The target is a phosphopantetheine-binding protein from Streptomyces, and the binder is a nanobody.

Target sequence: MTSSMELITNALTETFGHEVEGIAPDRTLQDLELDSLASVEMALMLQEQTGIPLDDLTPETTIGELADRIDAARAGGAVVASVDRSA
Starting nanobody sequence: QVQLQESGGGLVQAGDSLRLSCAASGRTGGIDSMGWFRQAPGKEREFVAGIYWSSGTTHYADFVKGRFTISRDNVKNTVYLQMNSLKPEDTAVYYCAATVETIRDGKLHWKFYWGQGTQVTVSS

Predicted structure:
């Protein structure tokens, strides 16, 4: 399973053009120059990849805090992958 | 708090144009940006175009390549997507989105709202 930090990093590099060297857990969305429109796009990408609804974001949230939020939601609502069997 | 209603979708032939509209209603005073996303069958929803409400500055996904234009009417709280030179690959449900700025506990928050979507089908 791709870590939440990896998913966030991939969204930032592939969609928003950030360099991977400038991405770190203590950087805020505002530090990365994400605004309301970029943020809804990122929230949607992460929701599509993880199944975790992200109905809001805060510019002062760090990348690490966002990853922790997603990880916590995935742990609380995660489907046990070892029992996923197709008919 | 905010309701979004898309319209203008339909069935067209490749090369045709369509204009989508999305009207925002409810508590619209905090809208900071609006935009369009689309979802083709079996694919993830993807960004198409966005507009910042105050400045009118626009942003487009790379696949648009100048074929689509986003615009807004501040009086009607409506965003438009003019889609020209449509291709079969543009077939998707198009969703309107809005971001609303609020202050909660002294901190800025962006809340996200979505419409129900409008179908665009482009036949070859």
């Amino acid at each position: 399973m791709t870590s939440s930090m990896e998913l966030i990093t991939n969204a930032l590099t592939e969609t928003f053009g950030h360099e991977v060297e400038g991405i770190a857990p203590d950087r805020t969305l505002q530090d990365l120059e994400l605004d309301s429109l970029a943020s809804v796009e990122m929230a949607l990408m992460l929701q599509e990849q993880t199944g975790i609804p992200l109905d809001d974001l805060t510019p002062e949230t760090t990348i690490g805090e966002l990853a922790d939020r997603i990880d916590a939601a995935r742990a609380g609502g995660a489907v046990v992958a070892s029992v996923d069997r197709s008919a | 708090q905010v309701q979004l209603q898309e319209s203008g979708g339909g069935l067209v032939q490749a090369g045709d144009s369509l204009r989508l509209s999305c009207a925002a209603s409810g508590r619209t005073g905090g809208i900071d940006s609006m935009g369009w996303f689309r979802q083709a069958p079996g694919k993830e929803r993807e960004f198409v175009a966005g507009i910042y409400w105050s400045s009118g500055t626009t942003h487009y996904a790379d696949f648009v390549k100048g074929r689509f234009t986003i615009s807004r009417d501040n009086v009607k709280n409506t965003v438009y997507l003019q889609m020209n030179s449509l291709k079969p690959e543009d077939t998707a449900v198009y969703y309107c989105a809005a971001t609303v700025e609020t202050i909660r506990d002294g901190k800025l928050h962006w809340k996200f709202y979505w419409g129900q979507g409008t179908q665009v089908t482009v036949s070859s």

Every structure and every effect described here comes out of a computer model; none has been checked by experiment. Residue numbers simply count along each chain as shown.

### Mutant 1: W to S at position 110

Let's talk about W to S at position 110, in the binder's CDR3. It is predicted to hurt binding to the target, by a wide margin, so the starting design remains the current lead. There, W110 lies against D35, S36, S39 and P59 of the target, and its backbone pairs with that of target L57. The model cannot place S110 reliably. Serine is small and polar, so the likely cost is the broad aromatic surface that tryptophan offers to this part of the target.

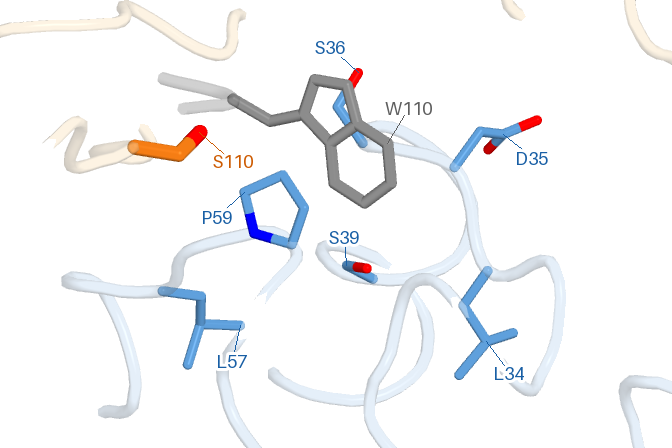
W to S at position 110 beside target residues D35, S36, S39, L57 and P59, with the old side chain gray, the new one orange and the target blue. These views use one predicted model apiece and draw its polar contacts as dashes; some don't hold up in repeat predictions, and the text doesn't count them.

### Mutant 2: G to I at position 50, Y to L at position 52, T to Y at position 99

It seems that G to I at position 50 and Y to L at position 52, both in CDR2, with T to Y at position 99 in CDR3, are together strongly unfavorable to predicted binding when placed in the current lead, which stays unchanged. In the lead, G50 only grazes target L37, Y52 hydrogen-bonds to target D35 and also touches L37, and T99 hydrogen-bonds to target S36 while resting against V40. None of the replacements settles into a trustworthy position. All three add bulk or remove polarity, but the mutant cannot say which change does the damage.

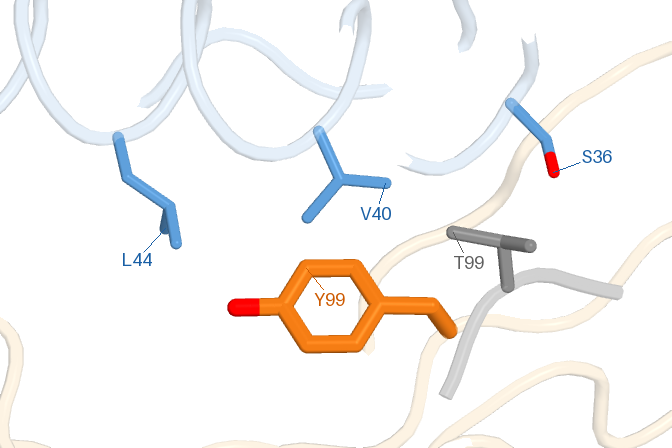
T to Y at position 99, drawn with target residues S36, V40 and L44.

### Mutant 3: Y to W at position 52

It is binding to the target that is assessed for the Y to W at position 52 mutant; it is predicted to bind far less strongly than the current lead, and is set aside. This CDR2 residue starts with a hydrogen bond to target D35 and contact with D35 and L37. Tryptophan keeps the contact and loses the hydrogen bond. Nearby, binder D32 no longer rests against target S36, and H109 gives up its hydrogen bond to T58 for plain contact. The lost polar partnership with an acidic residue may explain part of the drop.

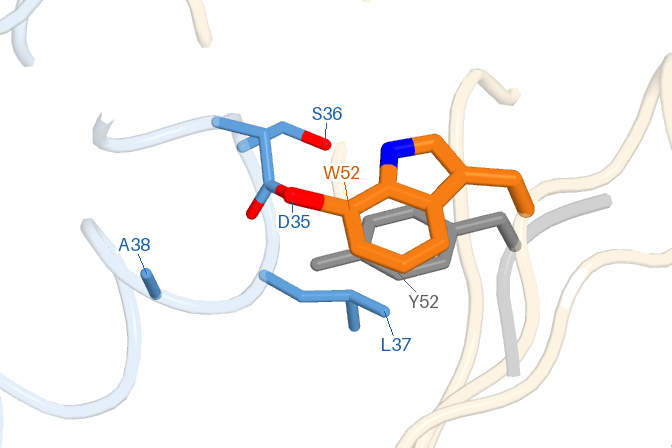
Y to W at position 52, facing target residues D35, S36, L37 and A38.

### Mutant 4: D to S at position 32, S to I at position 33, Y to I at position 52

With D to S at position 32 and S to I at position 33, both in CDR1, and Y to I at position 52 in CDR2, the overall complex is predicted to be much more loosely bound, and the lead does not change. In the lead, D32 and S33 each hydrogen-bond to target S36, S33 also touches L37, and Y52 hydrogen-bonds to D35. The model offers no dependable placement for any of the new side chains. Isoleucine cannot make side-chain hydrogen bonds, which probably matters beside S36 and D35, though the three effects cannot be separated.

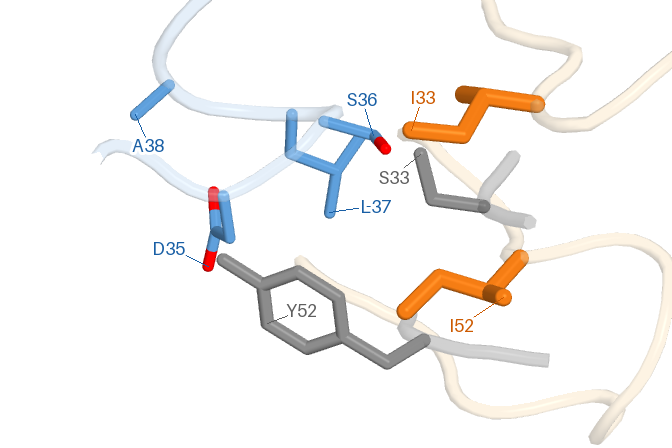
S to I at position 33 and Y to I at position 52, near target residues D35, S36, L37 and A38.

### Mutant 5: G to D at position 50, Y to L at position 52, F to Y at position 112

Let's talk about G to D at position 50 and Y to L at position 52 in CDR2, with F to Y at position 112 in CDR3. Together they are predicted to hurt binding to the target badly, and the lead holds. F112 is a major contact of the lead: it touches target S39, V40, A43, D55, D56 and L57, and its backbone pairs with that of D55. The new interface is too uncertain to read at all three positions. One plausible problem is the negative charge at position 50, close to the greasy L37 and in the neighborhood of D35, but no single mutation can be blamed.

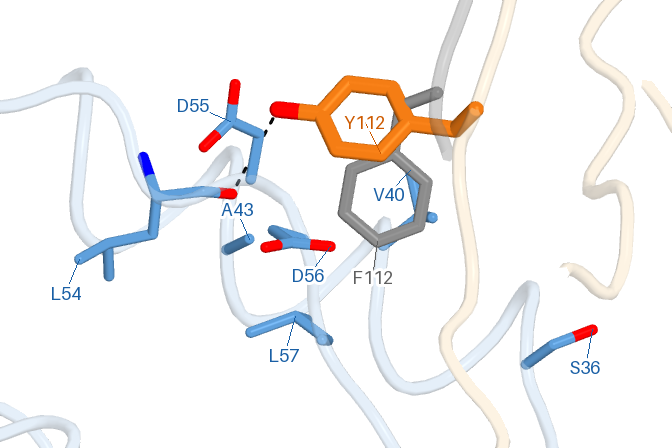
F to Y at position 112, surrounded by target residues S36, V40, A43, L54, D55, D56 and L57.

### Mutant 6: S to R at position 33

It seems that S to R at position 33, when placed in the current lead, is highly unfavorable to predicted binding; the lead keeps its serine. This CDR1 residue hydrogen-bonds to target S36 and sits against L37. The model has no settled place for the arginine. A long, charged side chain probably does not fit where a small one meets a serine and a leucine.

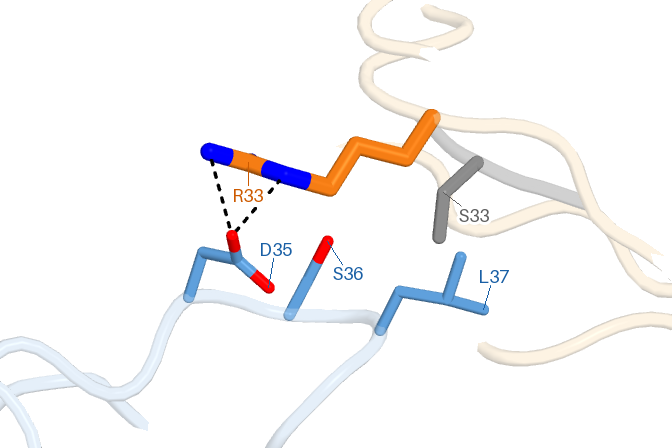
S to R at position 33, close to target residues D35, S36 and L37.

### Mutant 7: F to L at position 112

It is again binding to the target that is assessed, now for F to L at position 112 in CDR3; the mutant is predicted to bind far less strongly than the current lead, which is retained. Leucine still touches target V40 and D55, but the contacts that phenylalanine makes with S39, A43, D56 and L57 disappear, as does the backbone pairing with D55. Elsewhere, binder F47 lets go of target L37. Leucine is greasy too, so greasiness alone seems insufficient; the size and flat ring of phenylalanine appear to count.

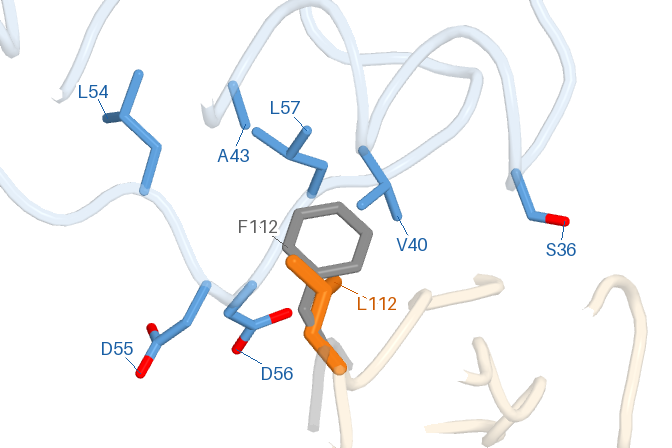
F to L at position 112, with target residues V40, A43, L54, D55, D56 and L57 among those drawn.

### Mutant 8: D to Q at position 32, G to F at position 50, F to M at position 112

With D to Q at position 32 in CDR1, G to F at position 50 in CDR2 and F to M at position 112 in CDR3, the overall complex is predicted to be far more loosely bound, and the mutant is not carried forward. The lead has D32 hydrogen-bonded to target S36, G50 just brushing L37, and F112 spread over the V40, A43 and L57 region. No replacement has a position worth trusting. Methionine lacks the aromatic ring, a likely handicap at position 112, but the other two mutations may contribute as much.

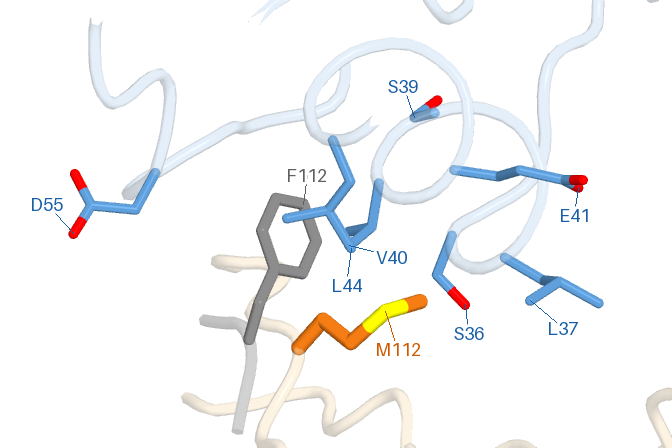
F to M at position 112, shown with target residues S36, L37, S39, V40, E41, L44 and D55.

### Mutant 9: Y to R at position 52

Let's talk about Y to R at position 52 in CDR2. It is predicted to hurt binding to the target, plainly though not drastically, and the tyrosine stays in the lead. The arginine forms a salt bridge with target D35, replacing tyrosine's hydrogen bond, but the contact with L37 goes. Binder D32 also loses its contact with S36, and H109 its hydrogen bond to T58. Opposite charges attract, yet here that attraction apparently does not repay what is lost around it.

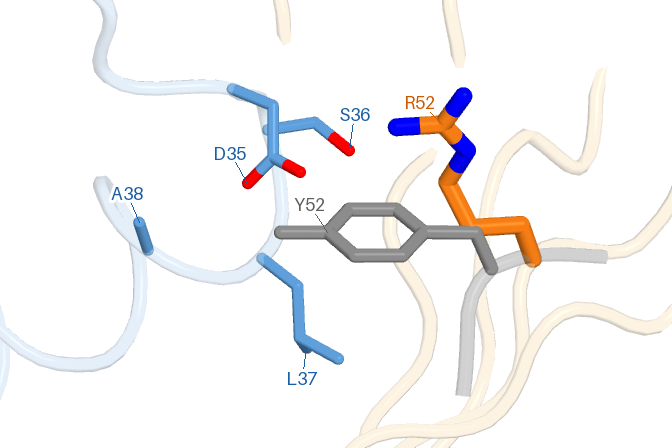
Y to R at position 52, opposite target residues D35, S36, L37 and A38.

### Mutant 10: Y to W at position 52, L to R at position 108, F to D at position 112

It seems that Y to W at position 52 in CDR2, with L to R at position 108 and F to D at position 112 in CDR3, is a strongly unfavorable set for predicted binding when placed in the current lead, which is kept. L108 rests against target P59 in the lead, and F112 fills its place near V40, A43 and L57. The modelled mutant gives no reliable contacts at these positions. Aspartate at 112 would put a negative charge beside target D55 and D56, a probable source of repulsion, but the shares of the three mutations remain unknown.

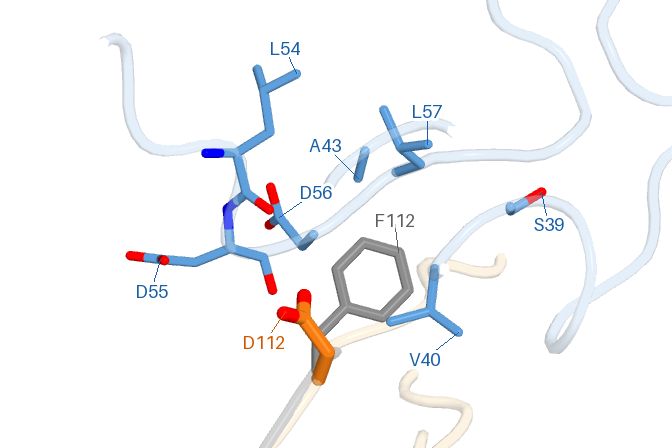
F to D at position 112, laid onto the earlier design's pose, with target residues S39, V40, A43, L54, D55, D56 and L57.

### Mutant 11: Y to A at position 52, R to S at position 104, F to W at position 112

Binding to the target is assessed here for Y to A at position 52 in CDR2 with R to S at position 104 and F to W at position 112 in CDR3; the mutant is predicted to bind less strongly than the current lead, which stands. A52 has no lasting contact with the target, so the hydrogen bond to D35 is gone. Position 104 has none before or after. W112 still touches V40, A43, D55 and L57 and adds L54, but loses S39, D56 and the backbone pairing with D55. Alanine's small size may account for some of the loss; the combination hides how well tryptophan does by itself.

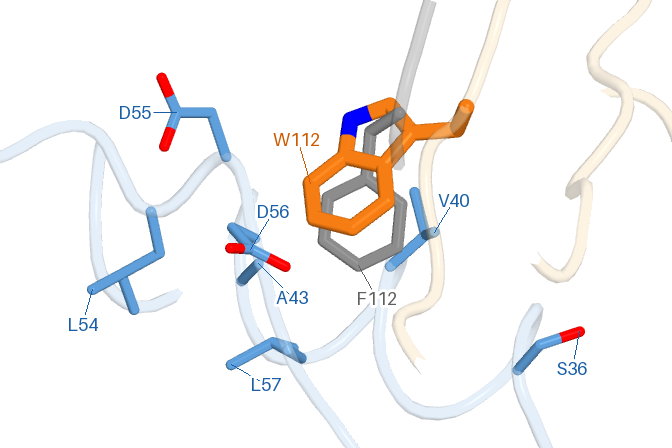
F to W at position 112, among target residues S36, V40, A43, L54, D55, D56 and L57.

### Mutant 12: D to E at position 32

With D to E at position 32 in CDR1, the overall complex is predicted to be much more loosely bound, so aspartate stays. Glutamate still lies against target S36 but no longer hydrogen-bonds to it, and binder H109 loses its hydrogen bond to T58. The charge is the same and only the length differs, which suggests that the shorter acid suits S36 better.

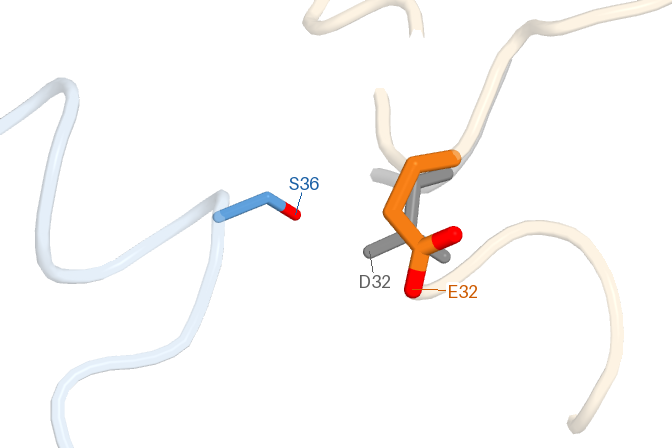
D to E at position 32, next to target residue S36.

### Mutant 13: Y to R at position 52, T to L at position 99, W to V at position 110

Let's talk about Y to R at position 52 in CDR2 with T to L at position 99 and W to V at position 110 in CDR3. The trio is predicted to hurt binding to the target severely, and the lead is unchanged. It replaces the residue facing target D35, the threonine hydrogen-bonded to S36, and the tryptophan lying against D35, S36, S39 and P59. Where the new side chains go is unclear. Valine offers much less surface than tryptophan, a likely weakness, but the effects stay entangled.

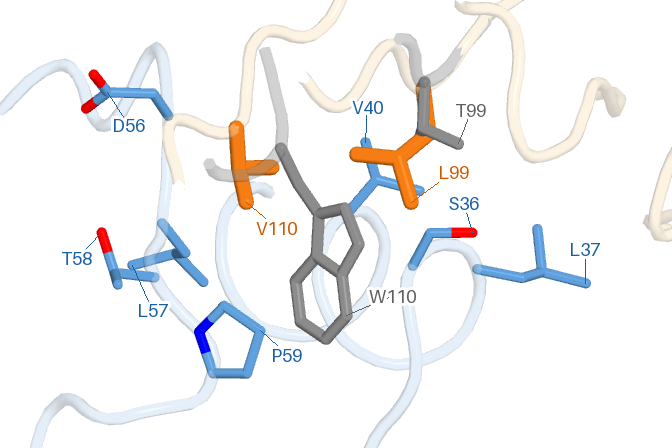
W to V at position 110 and T to L at position 99, laid onto the earlier design's pose, with target residues S36, L37, V40, D56, L57, T58 and P59.

### Mutant 14: Y to E at position 52

It seems that Y to E at position 52 in CDR2, when placed in the current lead, is unfavorable to predicted binding, and the lead keeps its tyrosine. Glutamate gives up the hydrogen bond to target D35 and sits near it with the same negative charge. Binder W110 gains contact with target L57 and T58, while T99 loses V40 and D32 loses S36. Repulsion between the two acids is a reasonable explanation.

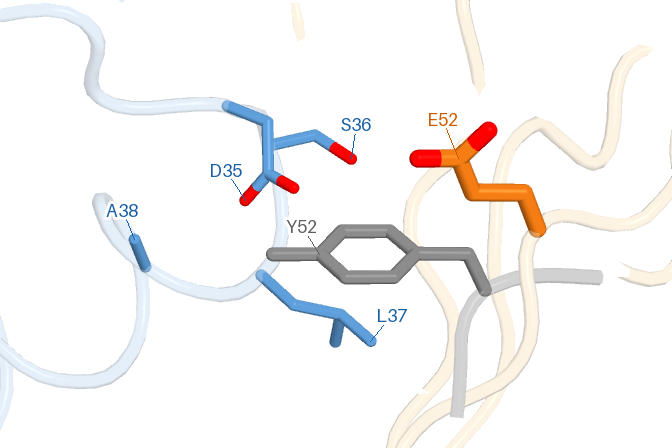
Y to E at position 52, facing target residues D35, S36, L37 and A38.

### Mutant 15: F to Y at position 112

For F to Y at position 112 in CDR3, it is once more binding to the target that is assessed; this mutant is predicted to bind less strongly than the current lead and is not adopted. Tyrosine keeps every direct contact of phenylalanine, including the backbone pairing with target D55, and adds a hydrogen bond to S39. Yet binder T99 loses its hydrogen bond to S36 and its contact with V40, and H109 its hydrogen bond to T58. The added polar group may be poorly suited to a largely greasy site.

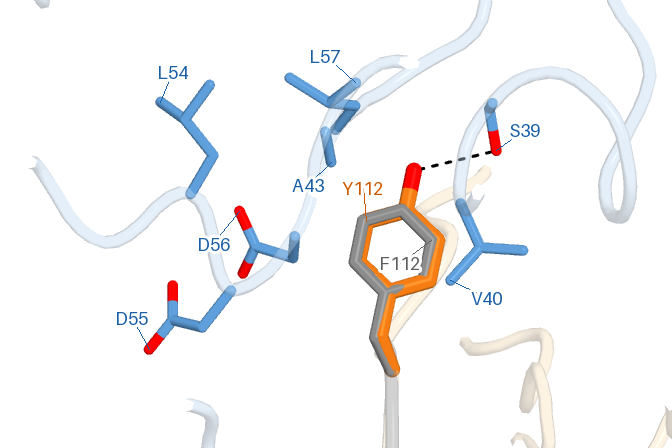
F to Y at position 112, with target residues S39, V40, A43, L54, D55, D56 and L57.

### Mutant 16: K to V at position 111

With K to V at position 111 in CDR3, the overall complex is predicted to be more tightly bound, and this mutant becomes the current lead. K111 only skims target D55 and D56; V111 settles against D56. At the same time binder F47 loses target L37, and T99 loses both its hydrogen bond to S36 and its contact with V40. The contacts do not explain the gain, particularly as a positive lysine would be expected to suit two acidic neighbors.

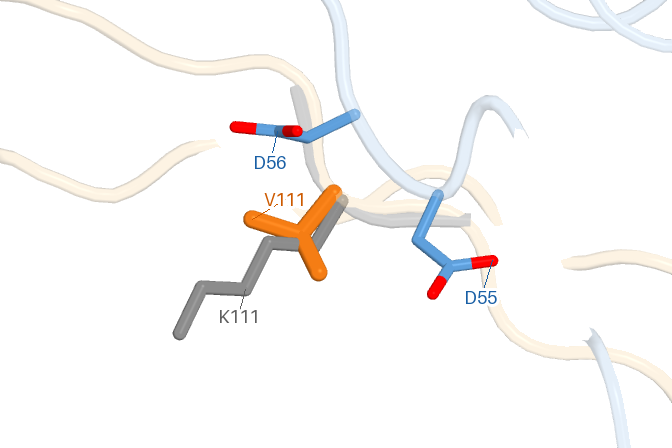
K to V at position 111, beside target residues D55 and D56.

### Mutant 17: D to F at position 32, S to L at position 33, F to V at position 112

Let's talk about D to F at position 32 and S to L at position 33 in CDR1, with F to V at position 112 in CDR3. In the new lead they are predicted to hurt binding to the target greatly, and the V111 design stays in front. D32 and S33 both hydrogen-bond to target S36 there, and F112 covers the V40, A43 and L57 region. The mutant's own contacts cannot be read with confidence. Swapping two polar residues for greasy ones beside a serine is a likely fault, though valine's smaller size at 112 may matter too.

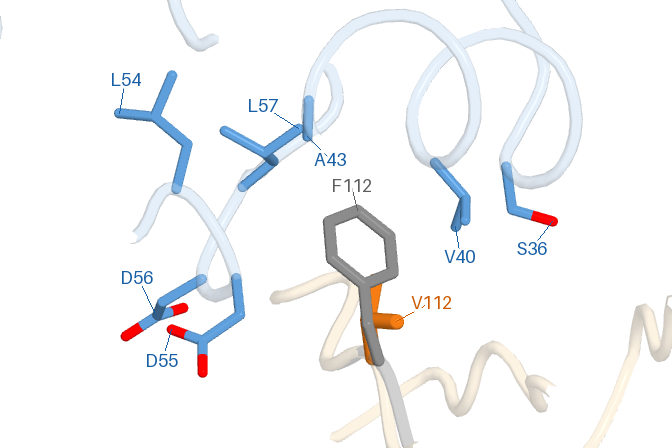
F to V at position 112, near target residues S36, V40, A43, L54, D55, D56 and L57.

### Mutant 18: I to Q at position 51, Y to K at position 52, F to S at position 112

It seems that I to Q at position 51 and Y to K at position 52 in CDR2, with F to S at position 112 in CDR3, are jointly very unfavorable to predicted binding when placed in the current lead, which is kept. Q51 grazes target L37 just as I51 does. K52 has only a marginal contact with D35, S112 has no steady contact at all, and the whole binder shifts on the target. Serine is probably too small and polar to replace phenylalanine, but the mutations are not separated.

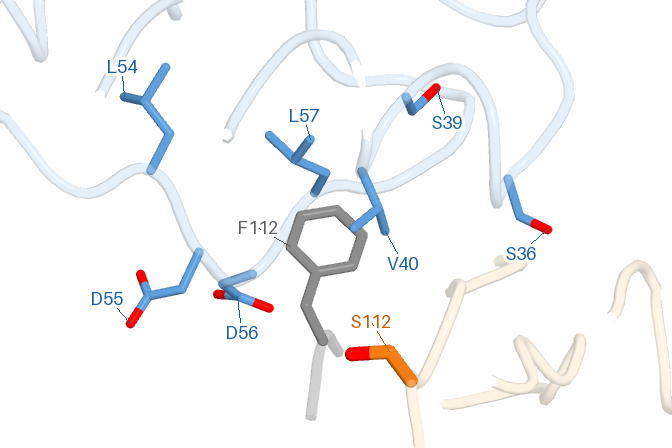
F to S at position 112, with target residues S36, S39, V40, L54, D55, D56 and L57.

### Mutant 19: I to Y at position 51, Y to L at position 52, H to Y at position 109

Binding to the target is assessed for I to Y at position 51 and Y to L at position 52 in CDR2 with H to Y at position 109 in CDR3; the mutant is predicted to bind more strongly than the current lead and replaces it. Y51 merely brushes target L37, as I51 does. L52 rests against D35 without the hydrogen bond, and Y109 trades hydrogen bonds to D56 and T58 for contact with T58. Binder T99 regains S36 and V40, and the backbone of L108 now hydrogen-bonds to T58. These recovered contacts may help, but credit belongs to the set, not to any one mutation.

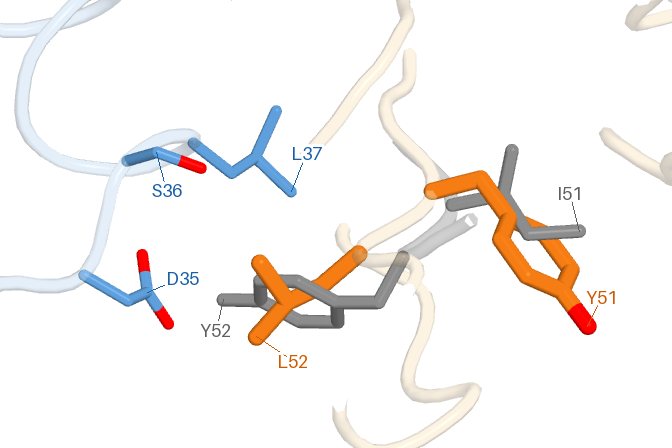
Y to L at position 52 and I to Y at position 51, near target residues D35, S36 and L37.

### The final design

The last lead is the best design overall. It differs from the start by Y51, L52, Y109 and V111, and its modelled interface deserves moderate confidence.

Final nanobody sequence: QVQLQESGGGLVQAGDSLRLSCAASGRTGGIDSMGWFRQAPGKEREFVAGYLWSSGTTHYADFVKGRFTISRDNVKNTVYLQMNSLKPEDTAVYYCAATVETIRDGKLYWVFYWGQGTQVTVSS

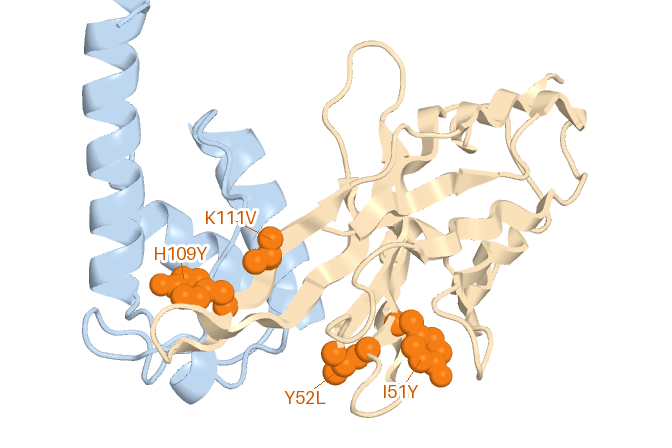
The whole final complex, with the target pale blue, the binder pale orange and the side chains that differ from the start as orange spheres.

### What this target wants from a binder

The predictions favor a large aromatic residue at binder position 112, set against target V40, A43 and L57. Phenylalanine does best: leucine and tyrosine each lose when tried alone, and every other replacement loses in company. Position 110 favors tryptophan against D35, S36, S39 and P59; serine alone is very costly.

Around target S36, the predictions favor short polar side chains. Aspartate at 32 beats even glutamate, and serine at 33 should not become arginine. Greasy replacements at either position appear only in losing combinations. Threonine at 99 also meets S36, but its replacements are tested only alongside others.

Position 52, facing D35, is subtler. Tryptophan, arginine and glutamate each lose when tried alone, so neither bulk nor charge of either sign rescues it. Leucine fails in two combinations yet belongs to the final design, so tyrosine's hydrogen bond is not indispensable in every setting.

At 111, valine is favored over lysine for reasons the contacts leave open. Tyrosine at 51 and 109 is supported only as part of the last set. Framework residues F37, R45 and W114 meet target L44 throughout the final model, but none is mutated, so their importance is untested. Above all, the predictions advise against shrinking or charging position 112, trimming W110, or crowding S36.